Interviewer: The target is a DUF2690 domain-containing protein from Streptomyces, possibly just one domain of it.

Target sequence: MEPTATVCAQDATTAYTGRGYGVLVELRYSARCHAAWARMSGTSPGDRIMLTVQYDEENSQEYRQQTGKTAHTPMAHVDSLTGVQACAIVEGRGTVCATTQATSATTRP

Starting minibinder: SDEFFRILLELMRRRKLSLAEAMLFLLRALARARSRSAADLARRARRVRRYPPREFKEFMDELFEVARDSQEVAEILLEFFLFMRARRRRR

Folding the sequences together gives this model.
């Protein structure tokens, strides 16, 4: 499910962030919708964004950026962020994961 | 990347280890080199000799908890996830 077209994106917060290689990765969470997704910015076509859910490969999400400077995964339905990880694979450079707890919420998709 | 998986596969072959055991040995090596959190995990991994399902699951749960605030461990977990998924999809 696409997060930007739903009410879930309107109340979502960024729970964790990660930075590296000029890239920002965010783990986004909507408590109202019981949904999480991963977002990356400062990225290029070819970079991949991943949301992994521990022990739930079918619920894990991935997207390879096609255009622009940002991308996000589809939503995964989760009751909490336990076992949920957001990572960007920056092609030719390395991997960035959201491992820093965000200090304040920012509303955006 | 390719280097990580090449080392992992060679470790499995040379030491007759399961994938989980090889991951644990690589985490131990990283702990010696880089991270206090990975060092704690490597010390715990030395006590798990046969990786019974319960002890392996407990170790993996703890690994995921450490990955919450450790970029190094989070990257290792992502590589493990992708490796396991790729092997499943080839069957």
């Amino acid at each position: 499910m696409e997060p930007t077209a739903t009410v879930c994106a309107q109340d979502a917060t960024t729970a964790y962030t990660g930075r590296g290689y000029g890239v920002l990765v965010e783990l986004r969470y909507s408590a109202r919708c019981h949904a999480a997704w991963a977002r990356m910015s400062g990225t290029s076509p070819g970079d991949r964004i991943m949301l992994t859910v521990q022990y739930d490969e079918e619920n894990s999400q991935e997207y390879r950026q096609q255009t622009g400077k940002t991308a996000h995964t589809p939503m995964a339905h989760v009751d909490s962020l336990t076992g949920v990880q957001a990572c960007a694979i920056v092609e030719g450079r390395g991997t960035v994961c959201a491992t820093t707890q965000a200090t304040s919420a920012t509303t955006r998709p | 990347s390719d280097e990580f998986f090449r080392i992992l596969l060679e470790l499995m072959r040379r030491r007759k280890l399961s994938l989980a055991e090889a991951m644990l040995f690589l985490l131990r090596a990283l702990a010696r080199a880089r991270s206090r959190s990975a060092a704690d995990l490597a010390r715990r991994a030395r006590r798990v000799r046969r990786y019974p399902p319960r002890e392996f699951k407990e170790f993996m749960d703890e690994l995921f908890e450490v990955a919450r605030d450790s970029q190094e461990v989070a990257e290792i977990l992502l590589e493990f996830f992708l490796f396991m998924r790729a092997r499943r999809r080839r069957r």

Designer: The structures and binding outcomes here are all predictions, with no measurements behind them.

Interviewer: The first round makes the replacement L78->Y in the binder's fifth helix. What happens?

Designer: L78 rests against the target's M50, C87 and I89. With tyrosine, the design is predicted to bind much more weakly, and no reliable bound arrangement emerges. This nonpolar patch probably cannot accommodate a larger ring with a polar tip. The starting design remains the current lead.

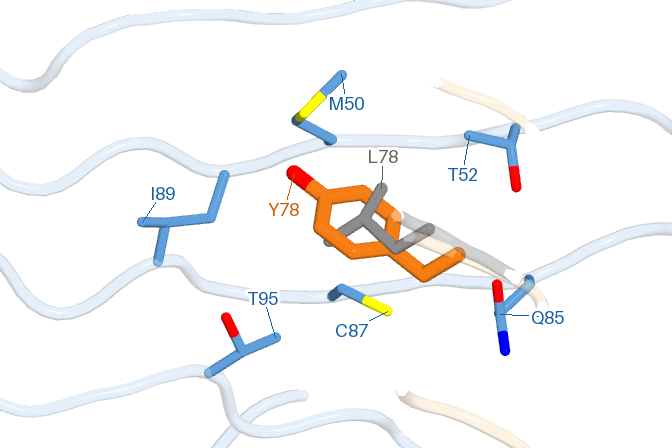
L78->Y, with the old side chain in gray, the new one in orange and target residues, including M50, C87 and I89, in blue. These views use one predicted model apiece and draw its polar contacts as dashes; the description keeps to bonds found in a majority of the models.

Interviewer: What about L82->F, one turn along the same helix?

Designer: L82 only grazes the target's R48, M50 and I89. The replacement is predicted to be tolerated, with no real gain, so it is not kept. Phenylalanine settles against M50 and I89, but that closer contact seems to add little.

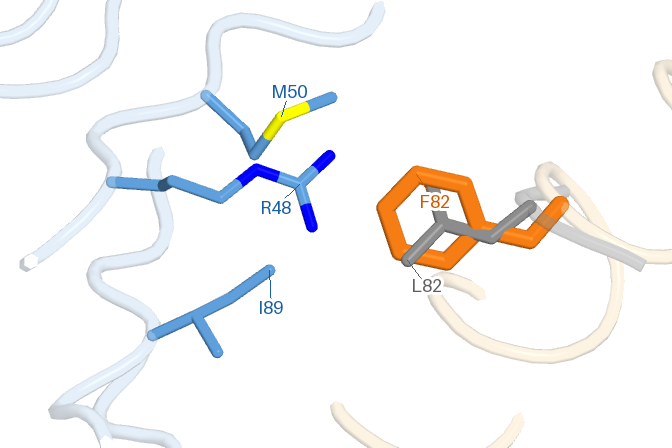
L82->F beside target R48, M50 and I89.

Interviewer: In the fourth helix, how does F64->L fare?

Designer: F64 lies against target Q54. The modelled interaction gets weaker, so phenylalanine stays. Leucine reaches target Q54, G83 and Q85, but amid gains and losses elsewhere, binder D61 loses its hydrogen bond to Q54 and binder L78 its contact with target I89. The ring may help keep those neighbours seated.

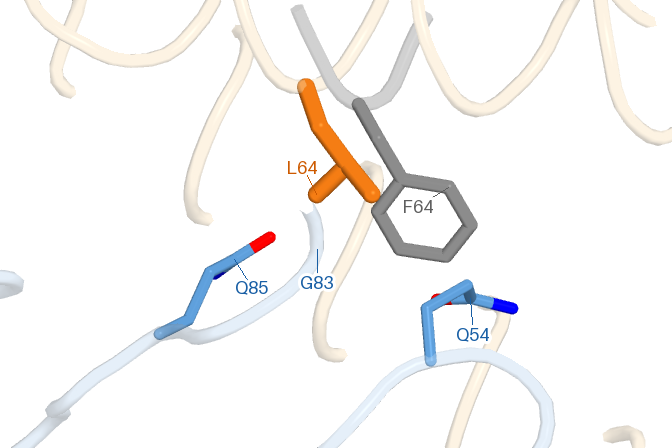
F64->L with target Q54, G83 and Q85.

Interviewer: And D61->E, in that same helix?

Designer: D61 forms hydrogen bonds with the target's Q54 and Y55. This replacement is predicted to weaken binding and is dropped. Glutamate loses both bonds and merely brushes Q54. The charge is unchanged, so the extra carbon probably carries the carboxylate out of position.

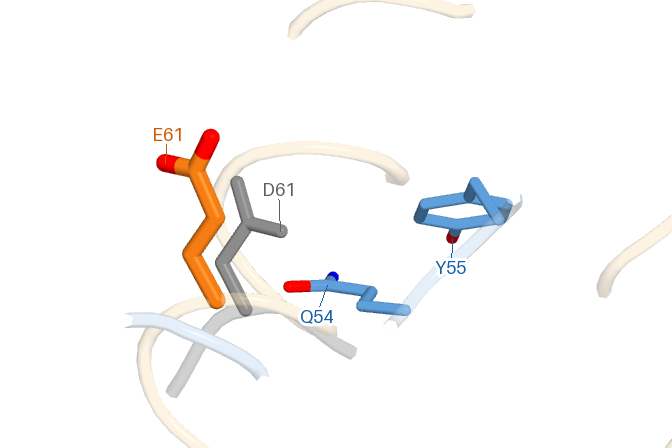
D61->E next to target Q54 and Y55.

Interviewer: What does L82->K do?

Designer: This is the leucine lying loosely by target R48, M50 and I89. Lysine is predicted to be very damaging and is not kept. There is no dependable model of the complex to inspect, but a positive charge is plausibly unwelcome beside two nonpolar side chains and an arginine.

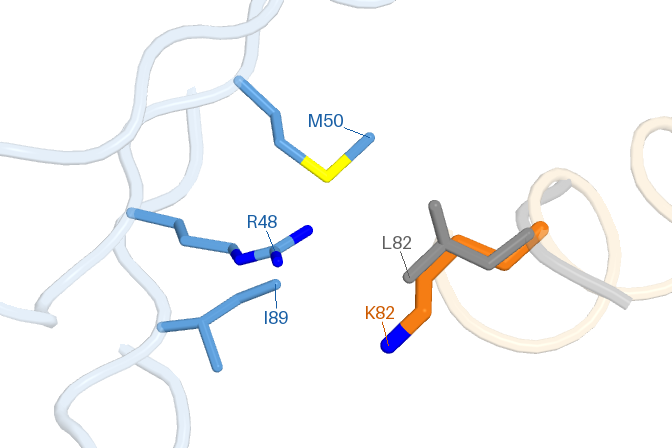
L82->K near target R48, M50 and I89.

Interviewer: How about R68->Q in the fourth helix?

Designer: R68 leans on target Y16 and hydrogen-bonds to the backbone of target L81 and V84. The variant is predicted to bind more weakly, so arginine stays. Glutamine only skims the target's Y16, L81 and T99. It can donate hydrogen bonds too, but appears too short to reach those backbone groups.

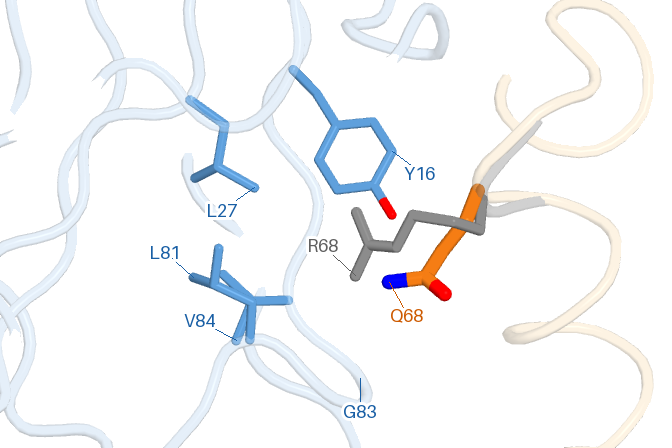
R68->Q among target residues including Y16, L81 and V84.

Interviewer: This round brings L82->M. What is the result?

Designer: Again, the leucine has only glancing contact with target R48, M50 and I89. The modelled interaction is essentially unchanged, and the current lead stands. Methionine nestles against M50 and I89, as phenylalanine does. The position seems to accept nonpolar side chains of several shapes, though not lysine's charge.

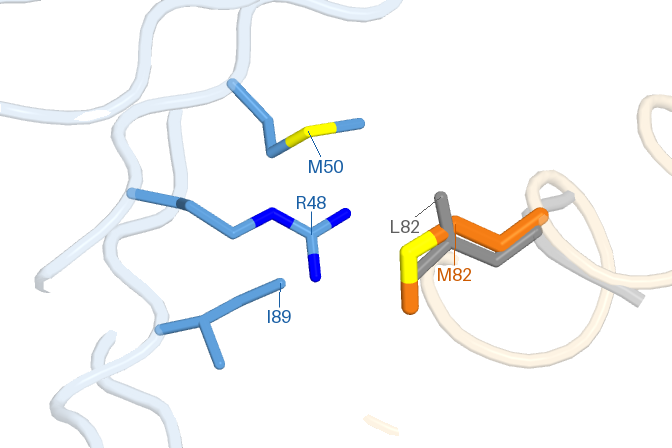
L82->M alongside target R48, M50 and I89.

Interviewer: What comes of L77->A, also in the fifth helix?

Designer: L77 scarcely reaches target Q85. Alanine is predicted to be tolerated, though it is not adopted. It has the same faint contact, and binder L82 now rests on target M50. The bulk of the leucine at 77 apparently contributes little to the interface.

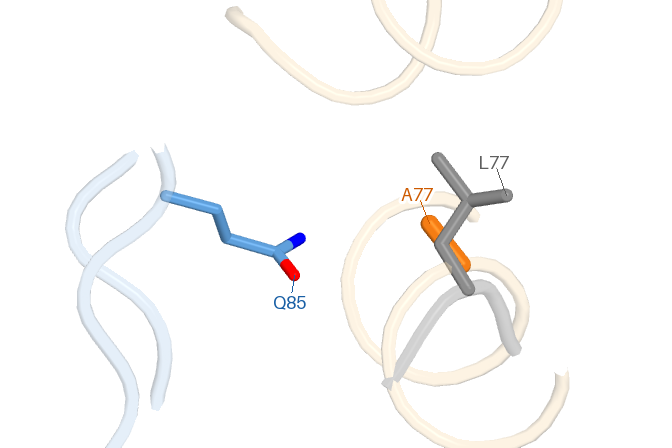
L77->A with target Q85.

Interviewer: And R68->I?

Designer: The arginine touches target Y16 and bonds to the target backbone at L81 and V84. With isoleucine the modelled interaction gets weaker, so it is set aside. Contact with Y16 survives, but the hydrogen bonds do not. Glutamine loses them as well, which suggests they are an important part of what arginine provides.

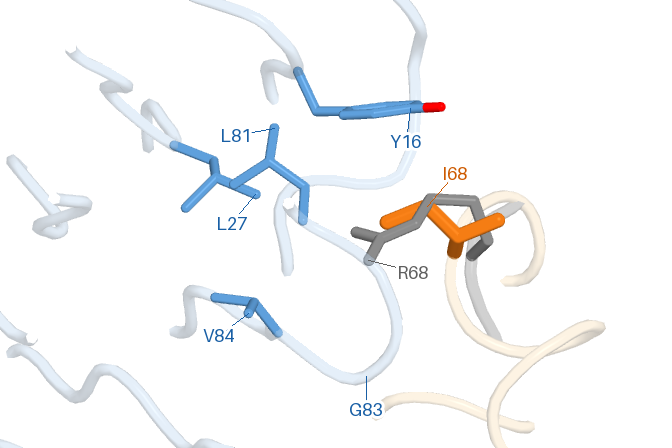
R68->I with target residues including Y16, L81 and V84.

Interviewer: Over in the first helix, what does L8->F do?

Designer: L8 has no consistent contact with the target. The new design is predicted to bind much more tightly and becomes the current lead. F8 lies against target Y55, and its helix joins the interface: binder F5 also meets Y55, F4 meets target D56, and R15 forms a salt bridge with target E57. Binder K57 leaves Y55 and binder R88 loses its bridge to E57, while binder R85 no longer sits near the like charge of target R48. The larger ring probably reaches the tyrosine where leucine cannot, drawing its neighbours in.

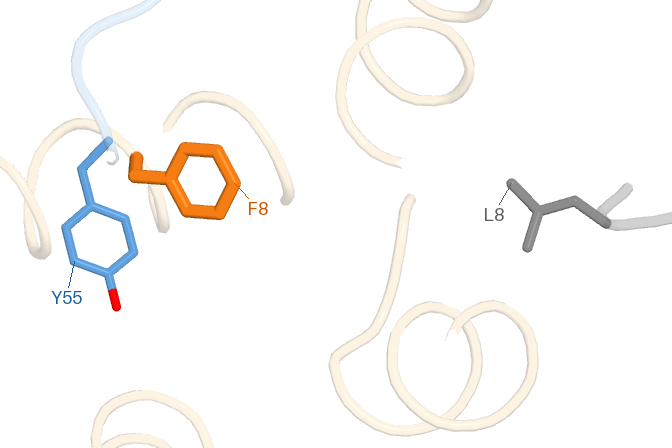
L8->F by target Y55, with the old binder laid onto the new pose.

Interviewer: With F8 carried forward, how does F81->R in the fifth helix fare?

Designer: F81 spans the target's M50, T52, E57 and S60. Predicted binding stays about level, so the current lead is retained. Arginine hydrogen-bonds to target T52 and the backbone of target L51, and pairs with E57. Among other changes, binder R15 loses its bridge to E57, and binder R68 its bonds to target L81 and V84. Gains and losses may simply cancel.

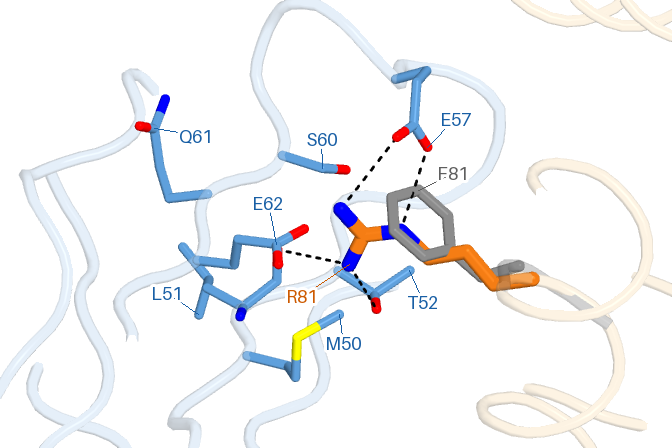
F81->R amid target residues including M50, L51, T52 and E57.

Interviewer: What about Q71->M, earlier in that helix?

Designer: Q71 sits against target V96 and C97 and hydrogen-bonds to the backbone of target T95 and C97. The replacement is predicted to be damaging and is discarded. Methionine preserves the packing but loses the bonds, so this target strand seems to need a polar partner as well as a fitting shape.

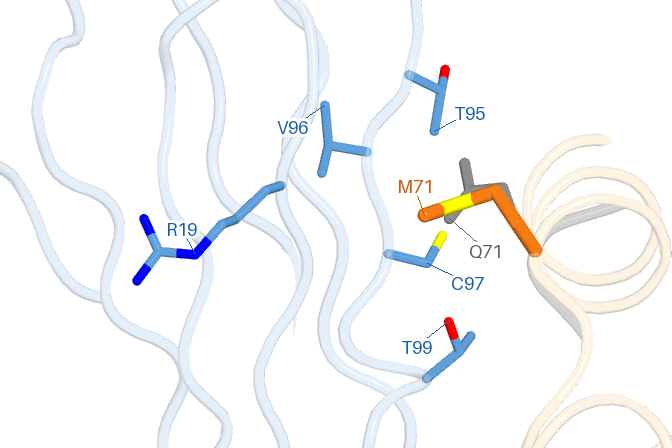
Q71->M beside target residues including T95, V96 and C97.

Interviewer: What happens with L78->E?

Designer: L78 still covers target M50, C87 and I89. Glutamate is predicted to weaken binding greatly, and the variant cannot be placed on the target with confidence. Burying a charge on that patch is probably costly. Together with the tyrosine result, this points to a need for a moderately sized nonpolar side chain, and leucine stays.

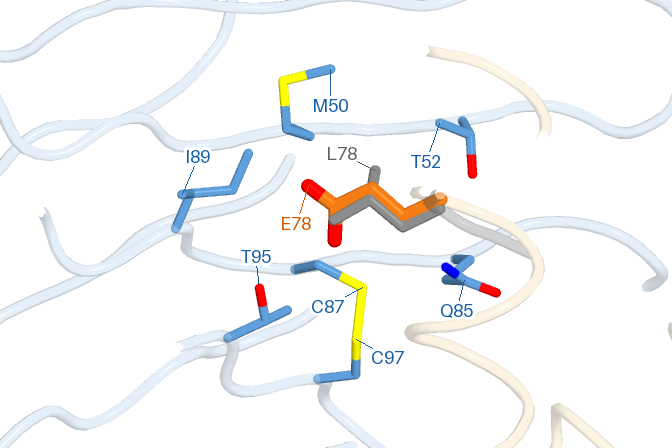
L78->E laid onto the earlier design's pose, with target residues including M50, C87 and I89.

Interviewer: And F4->R in the first helix?

Designer: F4 rests on target D56. Arginine is predicted to be tolerated, without displacing the current lead. It keeps that contact and adds a salt bridge to D56, while binder F81 comes away from target M50, E57 and S60. The new charge pair may only offset the lost packing.

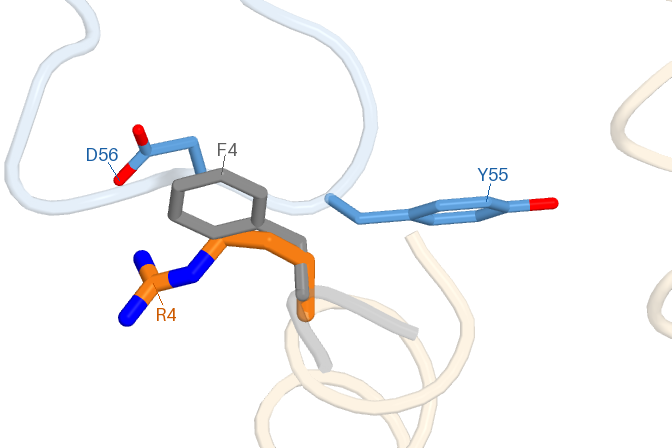
F4->R with target Y55 and D56.

Interviewer: How does F81->L turn out?

Designer: In the current lead, that ring contacts target M50, T52, E57 and S60. Leucine is predicted to be advantageous, and this design takes over as the current lead. Of those contacts it keeps only T52, and binder R15 loses its bridge to E57. However, binder F4 gains target Y55, binder F8 gains E57, and binder D61 adds a backbone hydrogen bond with Y55. A side chain more compact than phenylalanine or arginine may let the binder settle more closely around that target loop.

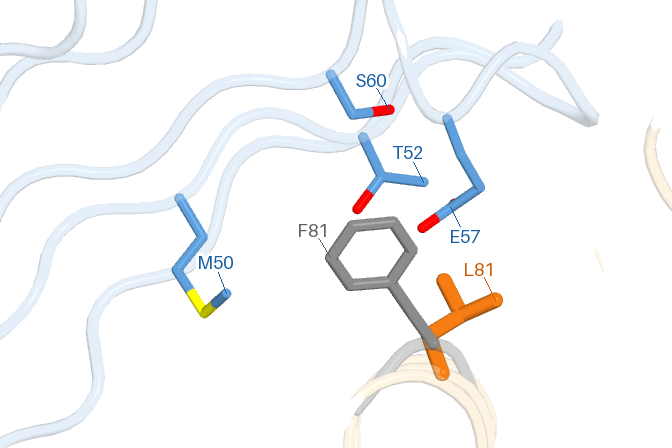
F81->L with target M50, T52, E57 and S60.

Interviewer: On that background, what does F8->L do?

Designer: F8 now touches target Y55 and E57. The modelled interaction gets much weaker, so phenylalanine is kept. Leucine finds no stable contact, and binder F4 and F5 lose their hold on the loop. Binder K57 returns to Y55 and binder R88 to E57, as in the starting design. This supports the idea that F8 anchors the first helix on the target.

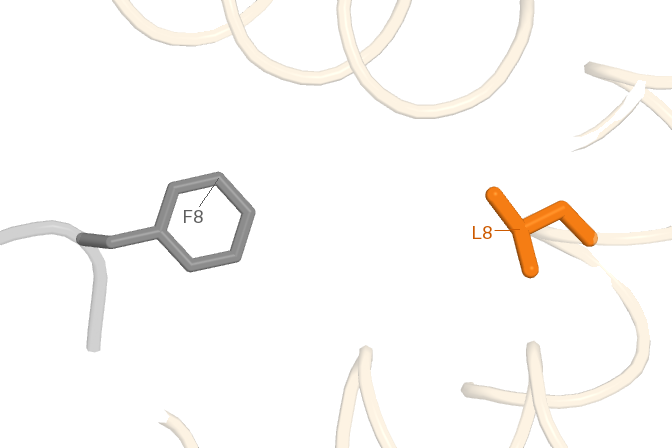
F8->L, with the old binder laid onto the new pose.

Interviewer: What about M60->V in the fourth helix?

Designer: M60 also presses against target Y55. The variant is predicted to bind far more weakly and is not carried forward. Valine makes no lasting target contact, and despite some gains elsewhere, binder F4, F5 and F8 lose target D56, Y55 and E57 respectively. A short, branched side chain probably cannot support the tyrosine where the first helix meets it.

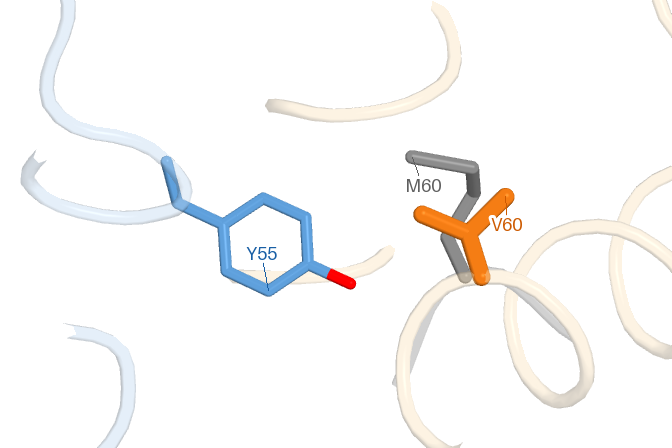
M60->V near target Y55.

Interviewer: Further along that helix, how does D69->E fare?

Designer: D69 just brushes target T99. Predicted binding is much the same, and the current lead holds. Glutamate makes only passing contact with target Y16, T99 and Q101. Unlike binder D61, this aspartate has no hydrogen bonds to the target to lose here, which may be why the extra length matters little.

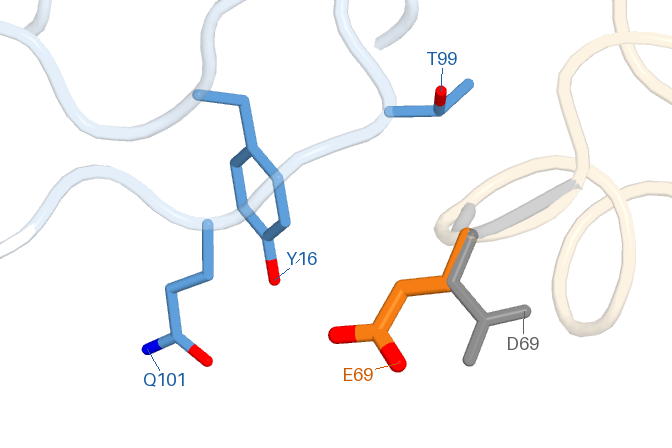
D69->E with target Y16, T99 and Q101.

Interviewer: And E75->I in the fifth helix?

Designer: E75 lies against target T95. The replacement is predicted to be very damaging and is dropped. Isoleucine still touches T95, but the binder shifts: its Q71 gains a hydrogen bond to target T99, while its F4 and F5 lose their contacts at target Y55 and D56. The local contacts do not explain that shift.

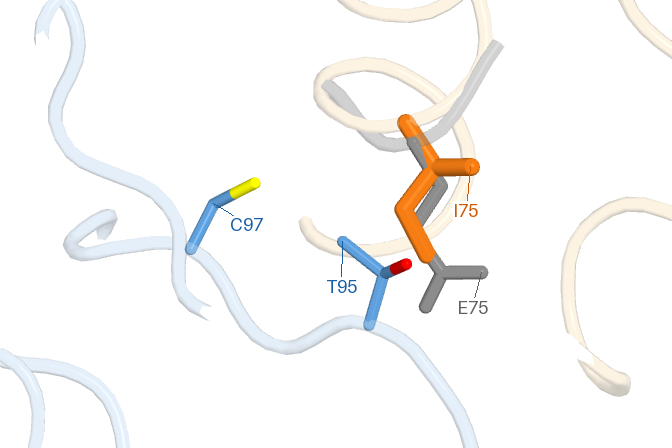
E75->I beside target T95 and C97.

Interviewer: Which design is best overall?

Designer: The one carrying L8->F and F81->L. It is predicted to bind much more tightly than the starting design, and its interface is modelled with confidence.

Final sequence: SDEFFRIFLELMRRRKLSLAEAMLFLLRALARARSRSAADLARRARRVRRYPPREFKEFMDELFEVARDSQEVAEILLEFLLFMRARRRRR

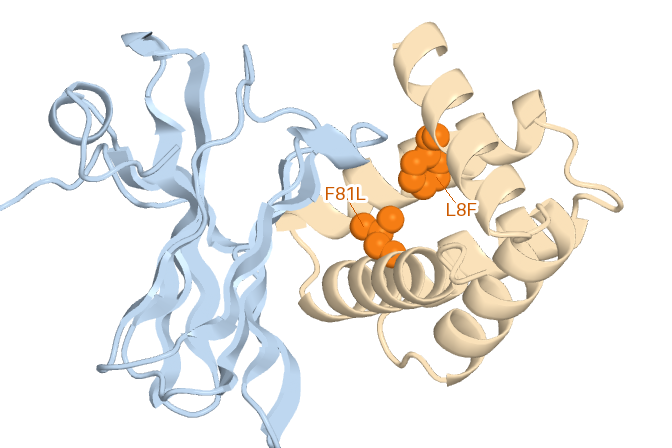
The whole final complex, with the target in pale blue, the binder in pale orange and the side chains from L8->F and F81->L as orange spheres.

Interviewer: So what does this target want from a binder?

Designer: The predictions favor surrounding target Y55 with aromatic and long nonpolar side chains, above all the binder's F8 and M60, helped by F4 and F5. They favor leucine at binder position 78, on the target's M50, C87 and I89, and leucine over phenylalanine or arginine at binder position 81, beside target T52.

They also favor polar side chains with the reach to make specific hydrogen bonds: binder D61 to target Q54 and Y55, and binder R68 and Q71 to the target backbone. Binder F64 and E75 are best retained, though each is compared with only one alternative. There appears to be more freedom at binder positions 4, 69 and 77, and at 82 among nonpolar residues.

The binder changes to avoid, on these predictions, are glutamate or tyrosine at 78, lysine at 82, smaller side chains at 8 or 60, and replacements that give up the hydrogen bonds at 61, 68 or 71.